Antibody variants against a fructose phosphotransferase

The target is protein-N(pi)-phosphohistidine--D-fructose phosphotransferase, or one domain of it: MNIVGVTACTVGIAHTYIAQKKIETAAKKAGHNVKIETQGTIGIENPLTADEIAAADIVLLAADVKVTGEERFAGKKVVKVATETAVKSPNKLIEKLSEIVNS

The starting binder is an antibody Fv: VH: QVQLVQSGAEVKKPGASVKVSCKASGYTFTNYDIEWVRQAPRQGLEWMGEIDPNNGITRLNQKFKDRVTMTRDTSTSTVYMELSSLRSEDTAVYYCARLSKEGALDYWGQGTLVTVSS VL: DIVMTQTPLSLSVTPGQPASISCRSSQSLDKDDGMIFLYWYLHKPGQPPQLLIYEVSNRASGVPDRFSGSGSGTDFTLKISRVEAEDVGVYYCMQVDWDPITFGGGTKVEIK

Predicted structure:
Amino acid sequence: MNIVGVTACTVGIAHTYIAQKKIETAAKKAGHNVKIETQGTIGIENPLTADEIAAADIVLLAADVKVTGEERFAGKKVVKVATETAVKSPNKLIEKLSEIVNS
Amino acid sequence: QVQLVQSGAEVKKPGASVKVSCKASGYTFTNYDIEWVRQAPRQGLEWMGEIDPNNGITRLNQKFKDRVTMTRDTSTSTVYMELSSLRSEDTAVYYCARLSKEGALDYWGQGTLVTVSS
Amino acid sequence: DIVMTQTPLSLSVTPGQPASISCRSSQSLDKDDGMIFLYWYLHKPGQPPQLLIYEVSNRASGVPDRFSGSGSGTDFTLKISRVEAEDVGVYYCMQVDWDPITFGGGTKVEIK
Repeated sequence: MNIVGVTACTVGIAHTYIAQKKIETAAKKAGHNVKIETQGTIGIENPLTADEIAAADIVLLAADVKVTGEERFAGKKVVKVATETAVKSPNKLIEKLSEIVNS
Repeated sequence: QVQLVQSGAEVKKPGASVKVSCKASGYTFTNYDIEWVRQAPRQGLEWMGEIDPNNGITRLNQKFKDRVTMTRDTSTSTVYMELSSLRSEDTAVYYCARLSKEGALDYWGQGTLVTVSS
Repeated sequence: DIVMTQTPLSLSVTPGQPASISCRSSQSLDKDDGMIFLYWYLHKPGQPPQLLIYEVSNRASGVPDRFSGSGSGTDFTLKISRVEAEDVGVYYCMQVDWDPITFGGGTKVEIK
């Protein structure tokens, strides 16, 4: 499946990228396409395009703060979790996304 | 080249405070977290906390939360760690280190010896 | 807090011989087969610690290929295929998967 997502937190600069990498690694291991935008303390990086959002089967928001531009995901299946979930249980998180898409 | 240069050694009495500086150069100061790690004599490394230099928000080891203050000055690319209510067991070398986006401590300061003696 | 236990506490190695250092965590760092944020550092006498290995098995820039890391779950290993005089110091593992960040107790490597 095509996964797009956002990681967003205020717990240091590296934490946002660690969460991004854990999600991407888990999604690729499960055979999915994935792109994760980071909204860390240094700003937005790896931004999602409208075409990528439109093509996505599911949106993952791993966020401890309000996601900037959340309205972009209107009409998509959206799963919200704390960043801690993405860091500690990334493979179970990806399995849950697959169950939601296939249900 | 990335470099972290720390302030010089300090000798303190129990109950005093110490403030250690760490000046960064060779990279964009606000793009990387700074960690503080100490090593007491004949002991291992102990993480004290981190500061995000972009916004000044800290994440502290609960062991130190009431005694440690971390600040930064973006105009001088410098972070500070202040440890108060010093005890003899706080005698240690204090390091600042840069946290990479991969979560590694990739560059370290030279260390600052703080000696607490009665 | 996650306790990182290193063995042995010290090693005396003849130059050119291999060395192996174990790091064991008090709970699994990959509890669902995720990426593991485990790191190795070398603390040489008179110098600050230096990064050797990041994310279990990746060598940091400039680190010789005689250093390798491996492991999963609770058990992690740093290997030095041929110990050289410049490898003397104390080796530490570090985990970032669980708050707070914690280090192993250290393994001192000496040349005999």

The site has two parts. The heavy chain covers the target's Thr10–Gly12 loop, the helix beginning at Ile13, and a neighbouring loop around Thr41. The light chain lies farther along that helix, over Ile18 and Thr25, and reaches across to Lys88 and Asn91. This second surface is rich in lysine, and light-chain Glu55 and Asp97 form salt bridges with target Lys21 and Lys22, respectively.

Residues are numbered sequentially along each chain. All structures and outcomes here are computed predictions, untested by experiment. Each step modifies the reference, meaning the best design so far.

Step 1 combines heavy-chain Tyr32→Asn + light-chain Asp32→Leu + light-chain Gly34→Ala, and predicted affinity falls. In the reference, the tyrosine grazes target Ile13, the aspartate's backbone hydrogen-bonds to target Asn91, and the glycine has no steady partner. The variant cannot be placed reliably on the target, and no single substitution can be blamed.

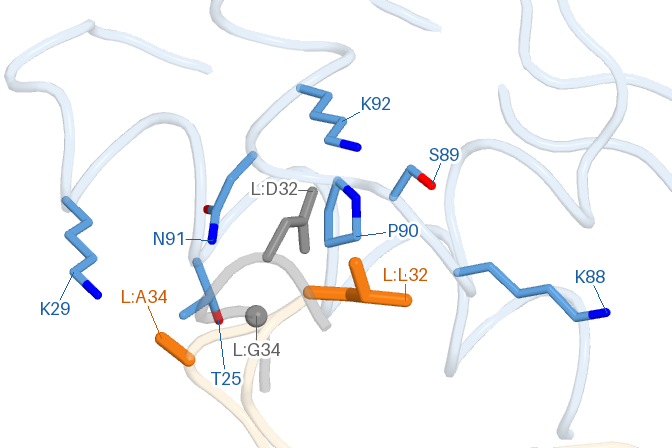
Light-chain Asp32→Leu + Gly34→Ala near target Thr25, Lys29 and Asn91, with old side chains gray, new ones orange and target residues blue. In every panel, a dashed line is a polar contact in that particular model; only those that persist from model to model count as bonds in the text.

Step 2, heavy-chain Ile57→Phe, reduces predicted binding. This CDR-H2 isoleucine only brushes target Thr10. An aromatic ring may be too bulky beside that loop, although the variant's binding geometry is too uncertain to show a clash.

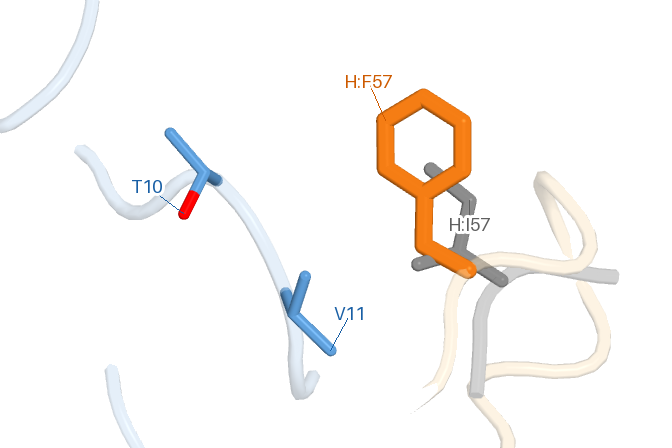
Heavy-chain Ile57→Phe beside target Thr10 and Val11.

Step 3 makes light-chain Asp32→His alone, and predicted affinity falls. No dependable model of the complex emerges. The original hydrogen bond to target Asn91 uses this CDR-L1 residue's backbone, which histidine also has, so the cost may lie in removing a negative charge near the target's lysines.

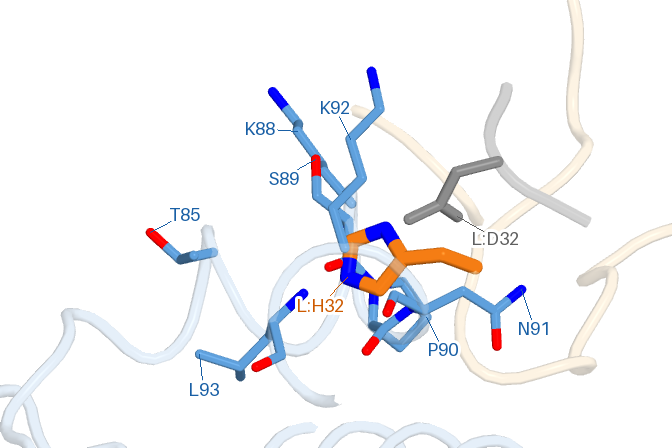
Light-chain Asp32→His, overlaid on the reference pose, near target Lys88, Asn91 and Lys92.

With heavy-chain Lys101→Ile in step 4, predicted binding is reduced. The CDR-H3 lysine lies against target Tyr17, whereas the isoleucine variant has no well-defined placement. A short, branched hydrocarbon seems a poor replacement for a long, flexible chain with a charged tip. The starting design is still the reference.

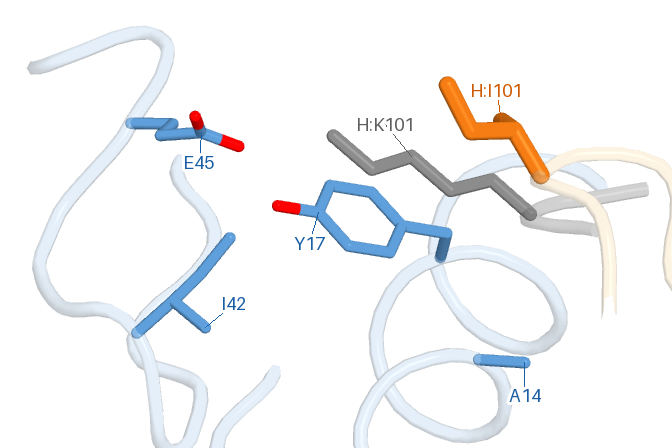
Heavy-chain Lys101→Ile, overlaid on the reference pose, near target Tyr17, Ile42 and Glu45.

Step 5 pairs heavy-chain Asp52→Asn + Lys101→Arg. Predicted affinity rises, and this becomes the reference. Asn52 stays against target Ile13 but trades the aspartate's hydrogen bond to Thr41 for one to the Thr10 backbone, plausibly because an amide can donate to a carbonyl. Arg101 keeps the Tyr17 contact and adds a salt bridge to target Glu45. Nearby, heavy-chain Asn31 gains contact with target Ile42, while heavy-chain Asn54 loses its bond to the Thr41 backbone. Either substitution, or both, could supply the gain.

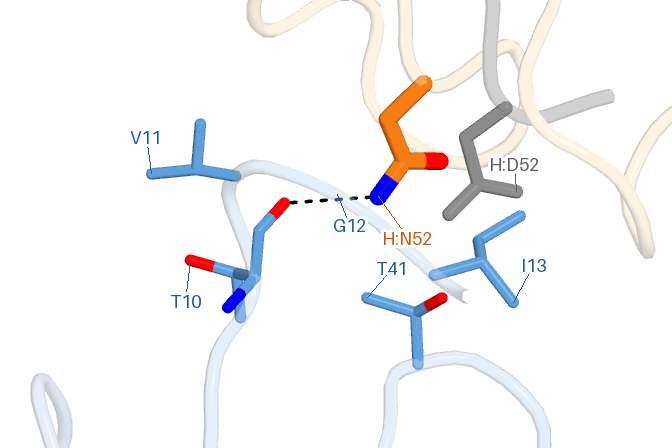
Heavy-chain Asp52→Asn among target Thr10, Ile13 and Thr41.

Step 6, heavy-chain Ile57→Thr, leaves predicted binding essentially unchanged. In the current reference the isoleucine rests on target Val11; threonine instead hydrogen-bonds to the backbone of Thr10 and Val11. Heavy-chain Asn52 also gains a bond to the Val11 backbone, but heavy-chain Arg59 loses contact with that valine. Polar gains appear to offset lost packing, and Ile57 stays.

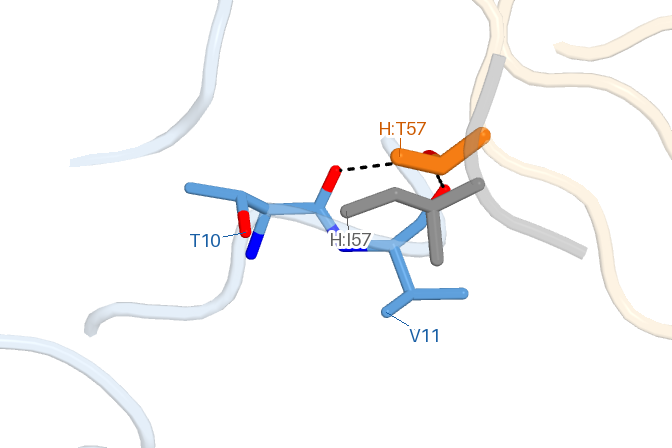
Heavy-chain Ile57→Thr beside target Thr10 and Val11.

In step 7, heavy-chain Asp33→Glu, predicted affinity falls. Both acids sit against target Gly12 and Ile13 and hydrogen-bond to the backbone of Ile13 and Ala14, where the first turn of a helix offers free amides to a carboxylate. The extra methylene may displace its neighbours: heavy-chain Asn52 switches its bond from Thr10 to Val11, heavy-chain Arg59 leaves Val11, and heavy-chain Arg101 gains a hydrogen bond to Tyr17.

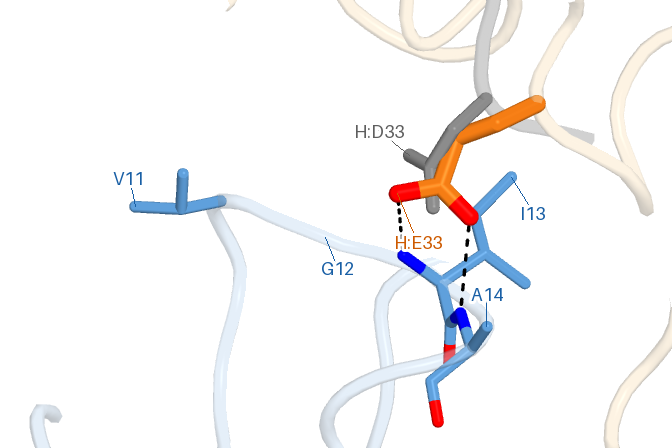
Heavy-chain Asp33→Glu at target Gly12, Ile13 and Ala14.

Step 8 is light-chain Asp32→Glu, and predicted affinity holds about level. The glutamate keeps its own backbone bond to target Asn91, but lacks the aspartate's close packing there and its bond to the Asn91 backbone. Set beside the histidine result, this suggests that charge matters more than those contacts. The reference keeps aspartate.

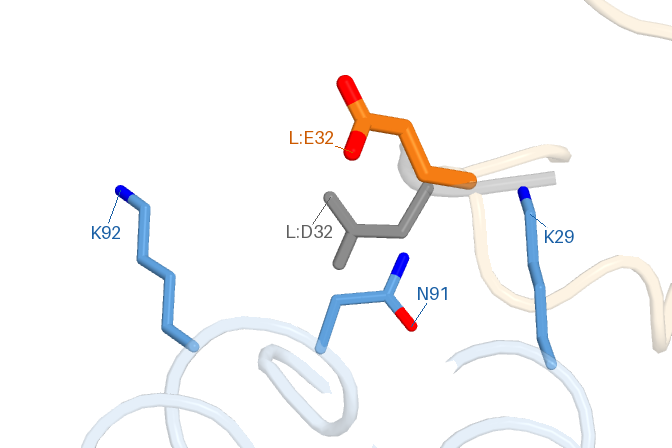
Light-chain Asp32→Glu near target Lys29, Asn91 and Lys92.

Step 9 joins heavy-chain Asp33→Tyr + light-chain Asp32→Arg, and predicted affinity falls sharply. The complex is no longer modelled with confidence. Tyrosine removes the carboxylate at target Ile13 and Ala14, while arginine brings positive charge to the lysines around Asn91. Both are plausible liabilities, and this step does not separate them.

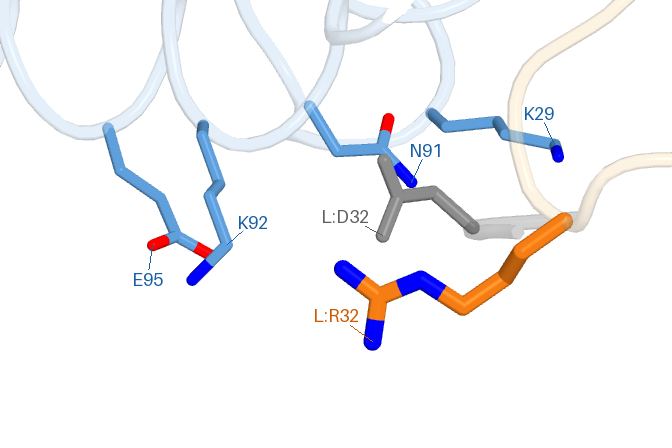
Light-chain Asp32→Arg near target Lys29, Asn91, Lys92 and Glu95.

After heavy-chain Asn54→Ser in step 10, predicted binding is much the same. Asparagine leans on target Thr41, and serine hydrogen-bonds to it instead. Either small, neutral polar residue apparently serves, and Asn54 is retained.

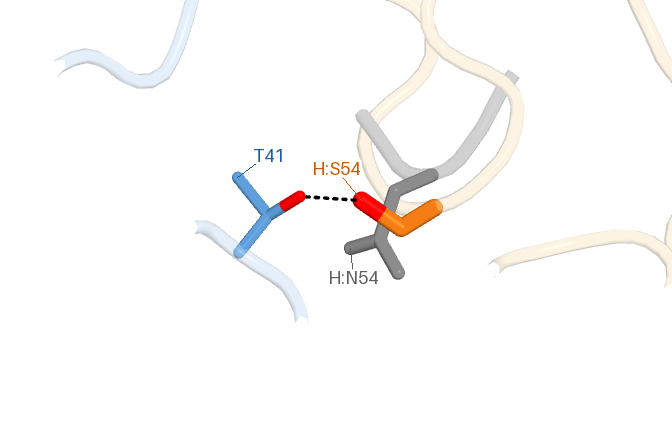
Heavy-chain Asn54→Ser beside target Thr41.

Step 11, heavy-chain Asp33→Leu, greatly reduces predicted binding. Leucine branches like aspartate, but its side chain cannot accept hydrogen bonds from the backbone of target Ile13 and Ala14. That one substitution leaves the antibody without a reliable orientation, which argues that this CDR-H1 carboxylate is an anchor.

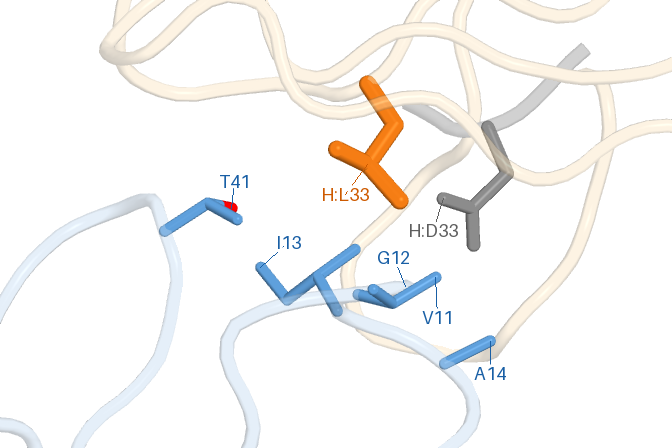
Heavy-chain Asp33→Leu at target Gly12, Ile13 and Ala14.

Step 12 brings heavy-chain Ser100→Ala + light-chain Gly34→Asp + light-chain Met35→Thr, with predicted binding about unchanged. Alanine, like serine, only skims target Ala14. Asp34 comes just within reach of target Thr25, while Thr35 gives up methionine's packing against Lys21 and Thr25 and its backbone bond to Lys22, keeping only glancing contact. The added acid might compensate on this basic surface. None of the substitutions is carried forward.

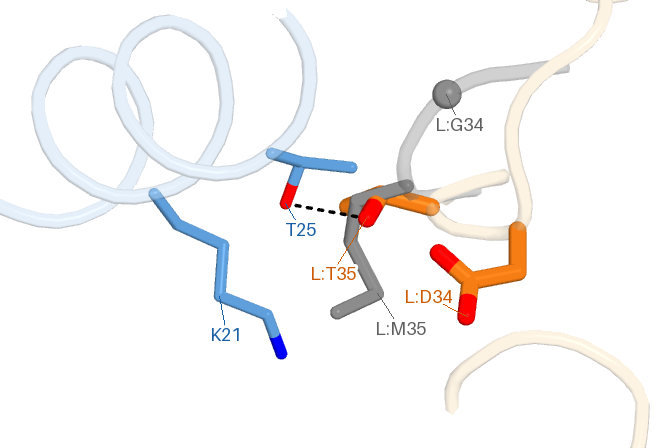
Light-chain Gly34→Asp + Met35→Thr near target Lys21 and Thr25.

In step 13, heavy-chain Asn31→Asp + Asn54→Asp, predicted affinity falls steeply. The asparagines lie against target Ile42 and Thr41, respectively, and the variant has no trustworthy bound arrangement. Shape hardly changes, so charge is the likely cause: the new carboxylates may be costly to bury, or be repelled by target Glu45. Their separate effects are unknown.

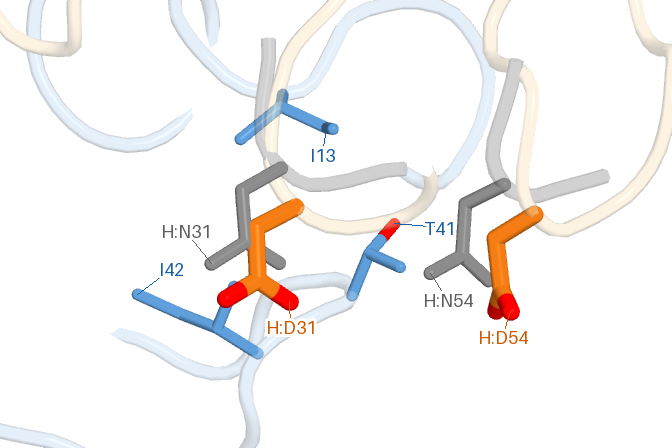
Heavy-chain Asn31→Asp + Asn54→Asp near target Ile13, Thr41 and Ile42.

Step 14 is light-chain Asp33→Gly. Predicted binding is improved, giving a new reference. Both residues make only marginal contact with target Lys29 and Asn91, so the contacts do not explain the gain. Glycine may let CDR-L1 turn more comfortably.

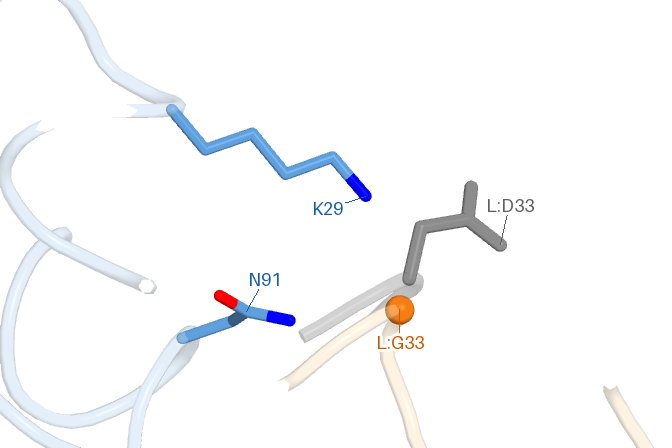
Light-chain Asp33→Gly near target Lys29 and Asn91.

Heavy-chain Leu99→Met, step 15, makes little difference to predicted affinity. Each side chain covers target Ala14, whose methyl group seems to accept either hydrophobic partner. Leucine remains in the reference.

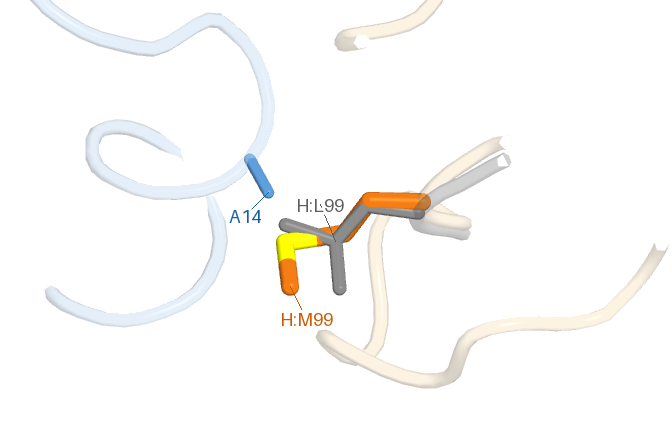
Heavy-chain Leu99→Met beside target Ala14.

With heavy-chain Asp33→Phe in step 16, predicted binding is severely reduced. The antibody's placement becomes uncertain, as it does with leucine. The ring adds bulk at target Gly12 and Ile13 and offers no substitute for the hydrogen bonds to the helix backbone, consistent with a need for a compact acceptor.

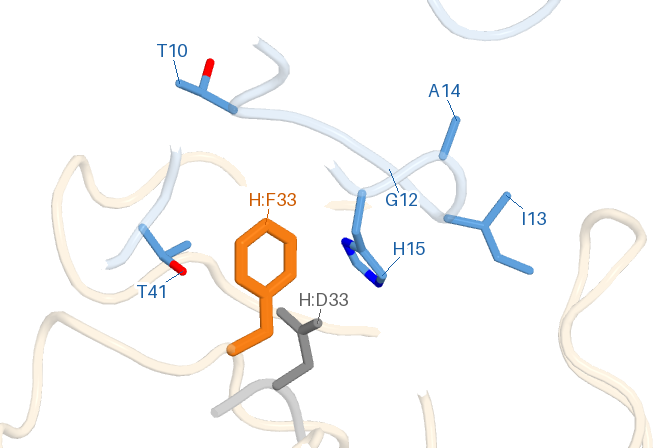
Heavy-chain Asp33→Phe among target Gly12, Ile13, Ala14 and His15.

Step 17 makes light-chain Met35→Leu; predicted affinity rises, and the substitution joins the reference. Leucine preserves the packing against target Lys21 and the backbone bond to Lys22, though not the close contact with Thr25. No new interaction accounts for the result. Perhaps the less flexible side chain costs less to order on binding.

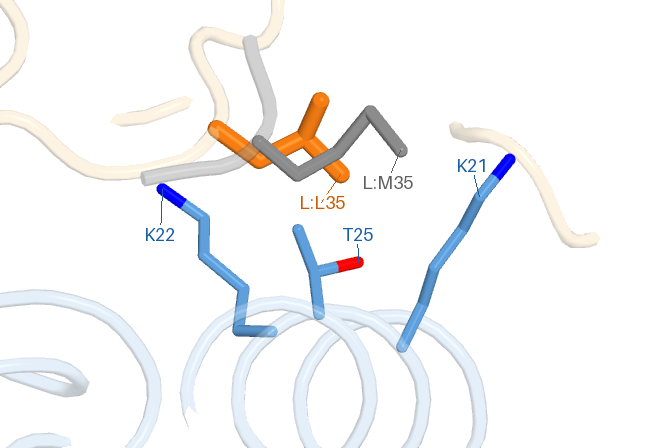
Light-chain Met35→Leu beside target Lys21, Lys22 and Thr25.

Step 18 combines light-chain Lys31→Glu + Gly34→Ser + Phe37→Leu. Predicted binding is improved, and all three are kept. Glu31 lightly approaches target Lys88, where lysine has no steady contact, and Ser34 brushes Pro90 as well as Asn91. Leu37 sits against target Ile18 and Lys22 just as phenylalanine does. The charge reversal should suit this basic patch, but the credit belongs to the set.

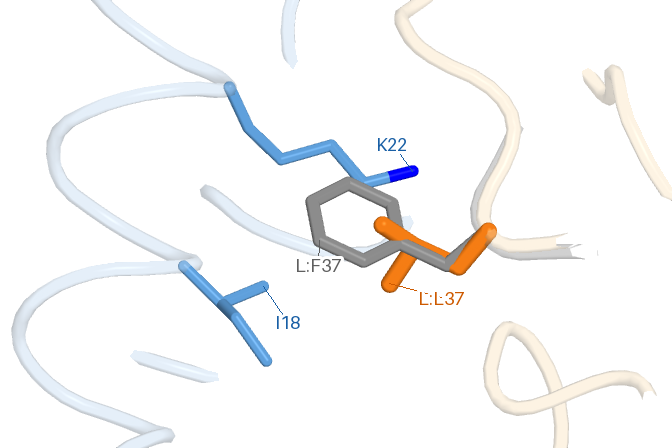
Light-chain Phe37→Leu against target Ile18 and Lys22.

The step 18 design is the best overall, with predicted binding far better than at the start. It carries heavy-chain Asp52→Asn + Lys101→Arg and light-chain Lys31→Glu + Asp33→Gly + Gly34→Ser + Met35→Leu + Phe37→Leu. In its confidently modelled interface, heavy-chain Asn52 also hydrogen-bonds to target Thr41, and light-chain Leu35 reaches target Thr25.

Its sequence is: VH: QVQLVQSGAEVKKPGASVKVSCKASGYTFTNYDIEWVRQAPRQGLEWMGEINPNNGITRLNQKFKDRVTMTRDTSTSTVYMELSSLRSEDTAVYYCARLSREGALDYWGQGTLVTVSS VL: DIVMTQTPLSLSVTPGQPASISCRSSQSLDEDGSLILLYWYLHKPGQPPQLLIYEVSNRASGVPDRFSGSGSGTDFTLKISRVEAEDVGVYYCMQVDWDPITFGGGTKVEIK

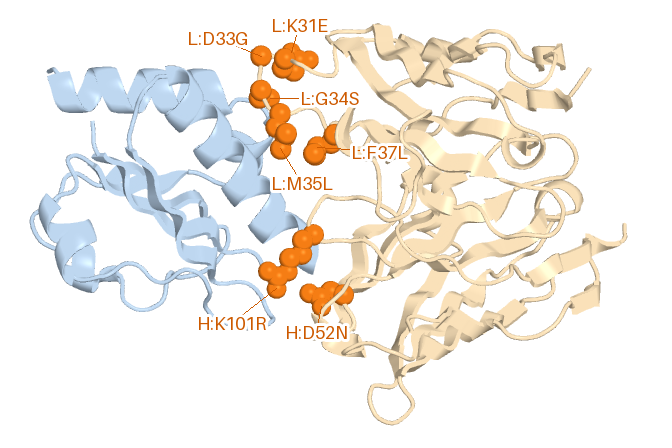
The whole final complex, with the target pale blue, the binder pale orange and side chains that differ from the start as orange spheres.

What the predictions favor most clearly is aspartate at heavy-chain 33, bonded to the backbone of target Ile13 and Ala14. Even glutamate does worse, and leucine or phenylalanine far worse. Around this anchor they favor heavy-chain Asn52 together with Arg101, the former at the target's Thr10 loop and the latter spanning Tyr17 and Glu45. Heavy-chain 31 and 54 suit neutral polar residues facing Ile42 and Thr41, 57 takes isoleucine or threonine, and 99 takes leucine or methionine. The heavy-chain changes to avoid are acids at both 31 and 54, phenylalanine at 57 and isoleucine at 101.

On the light chain, the predictions favor leucine at 35 against the target helix, glycine at 33, and Glu31, Ser34 and Leu37 as a group. Position 32 accepts either acid and fares worse with histidine. Light-chain Glu55, Asp97 and Trp98 meet target Lys21, Lys22 and Lys88, though none is varied here. This lysine-rich surface appears to want hydrophobic packing alongside well-placed acids, and the preference for glycine at light-chain 33 cautions that not every nearby acid helps.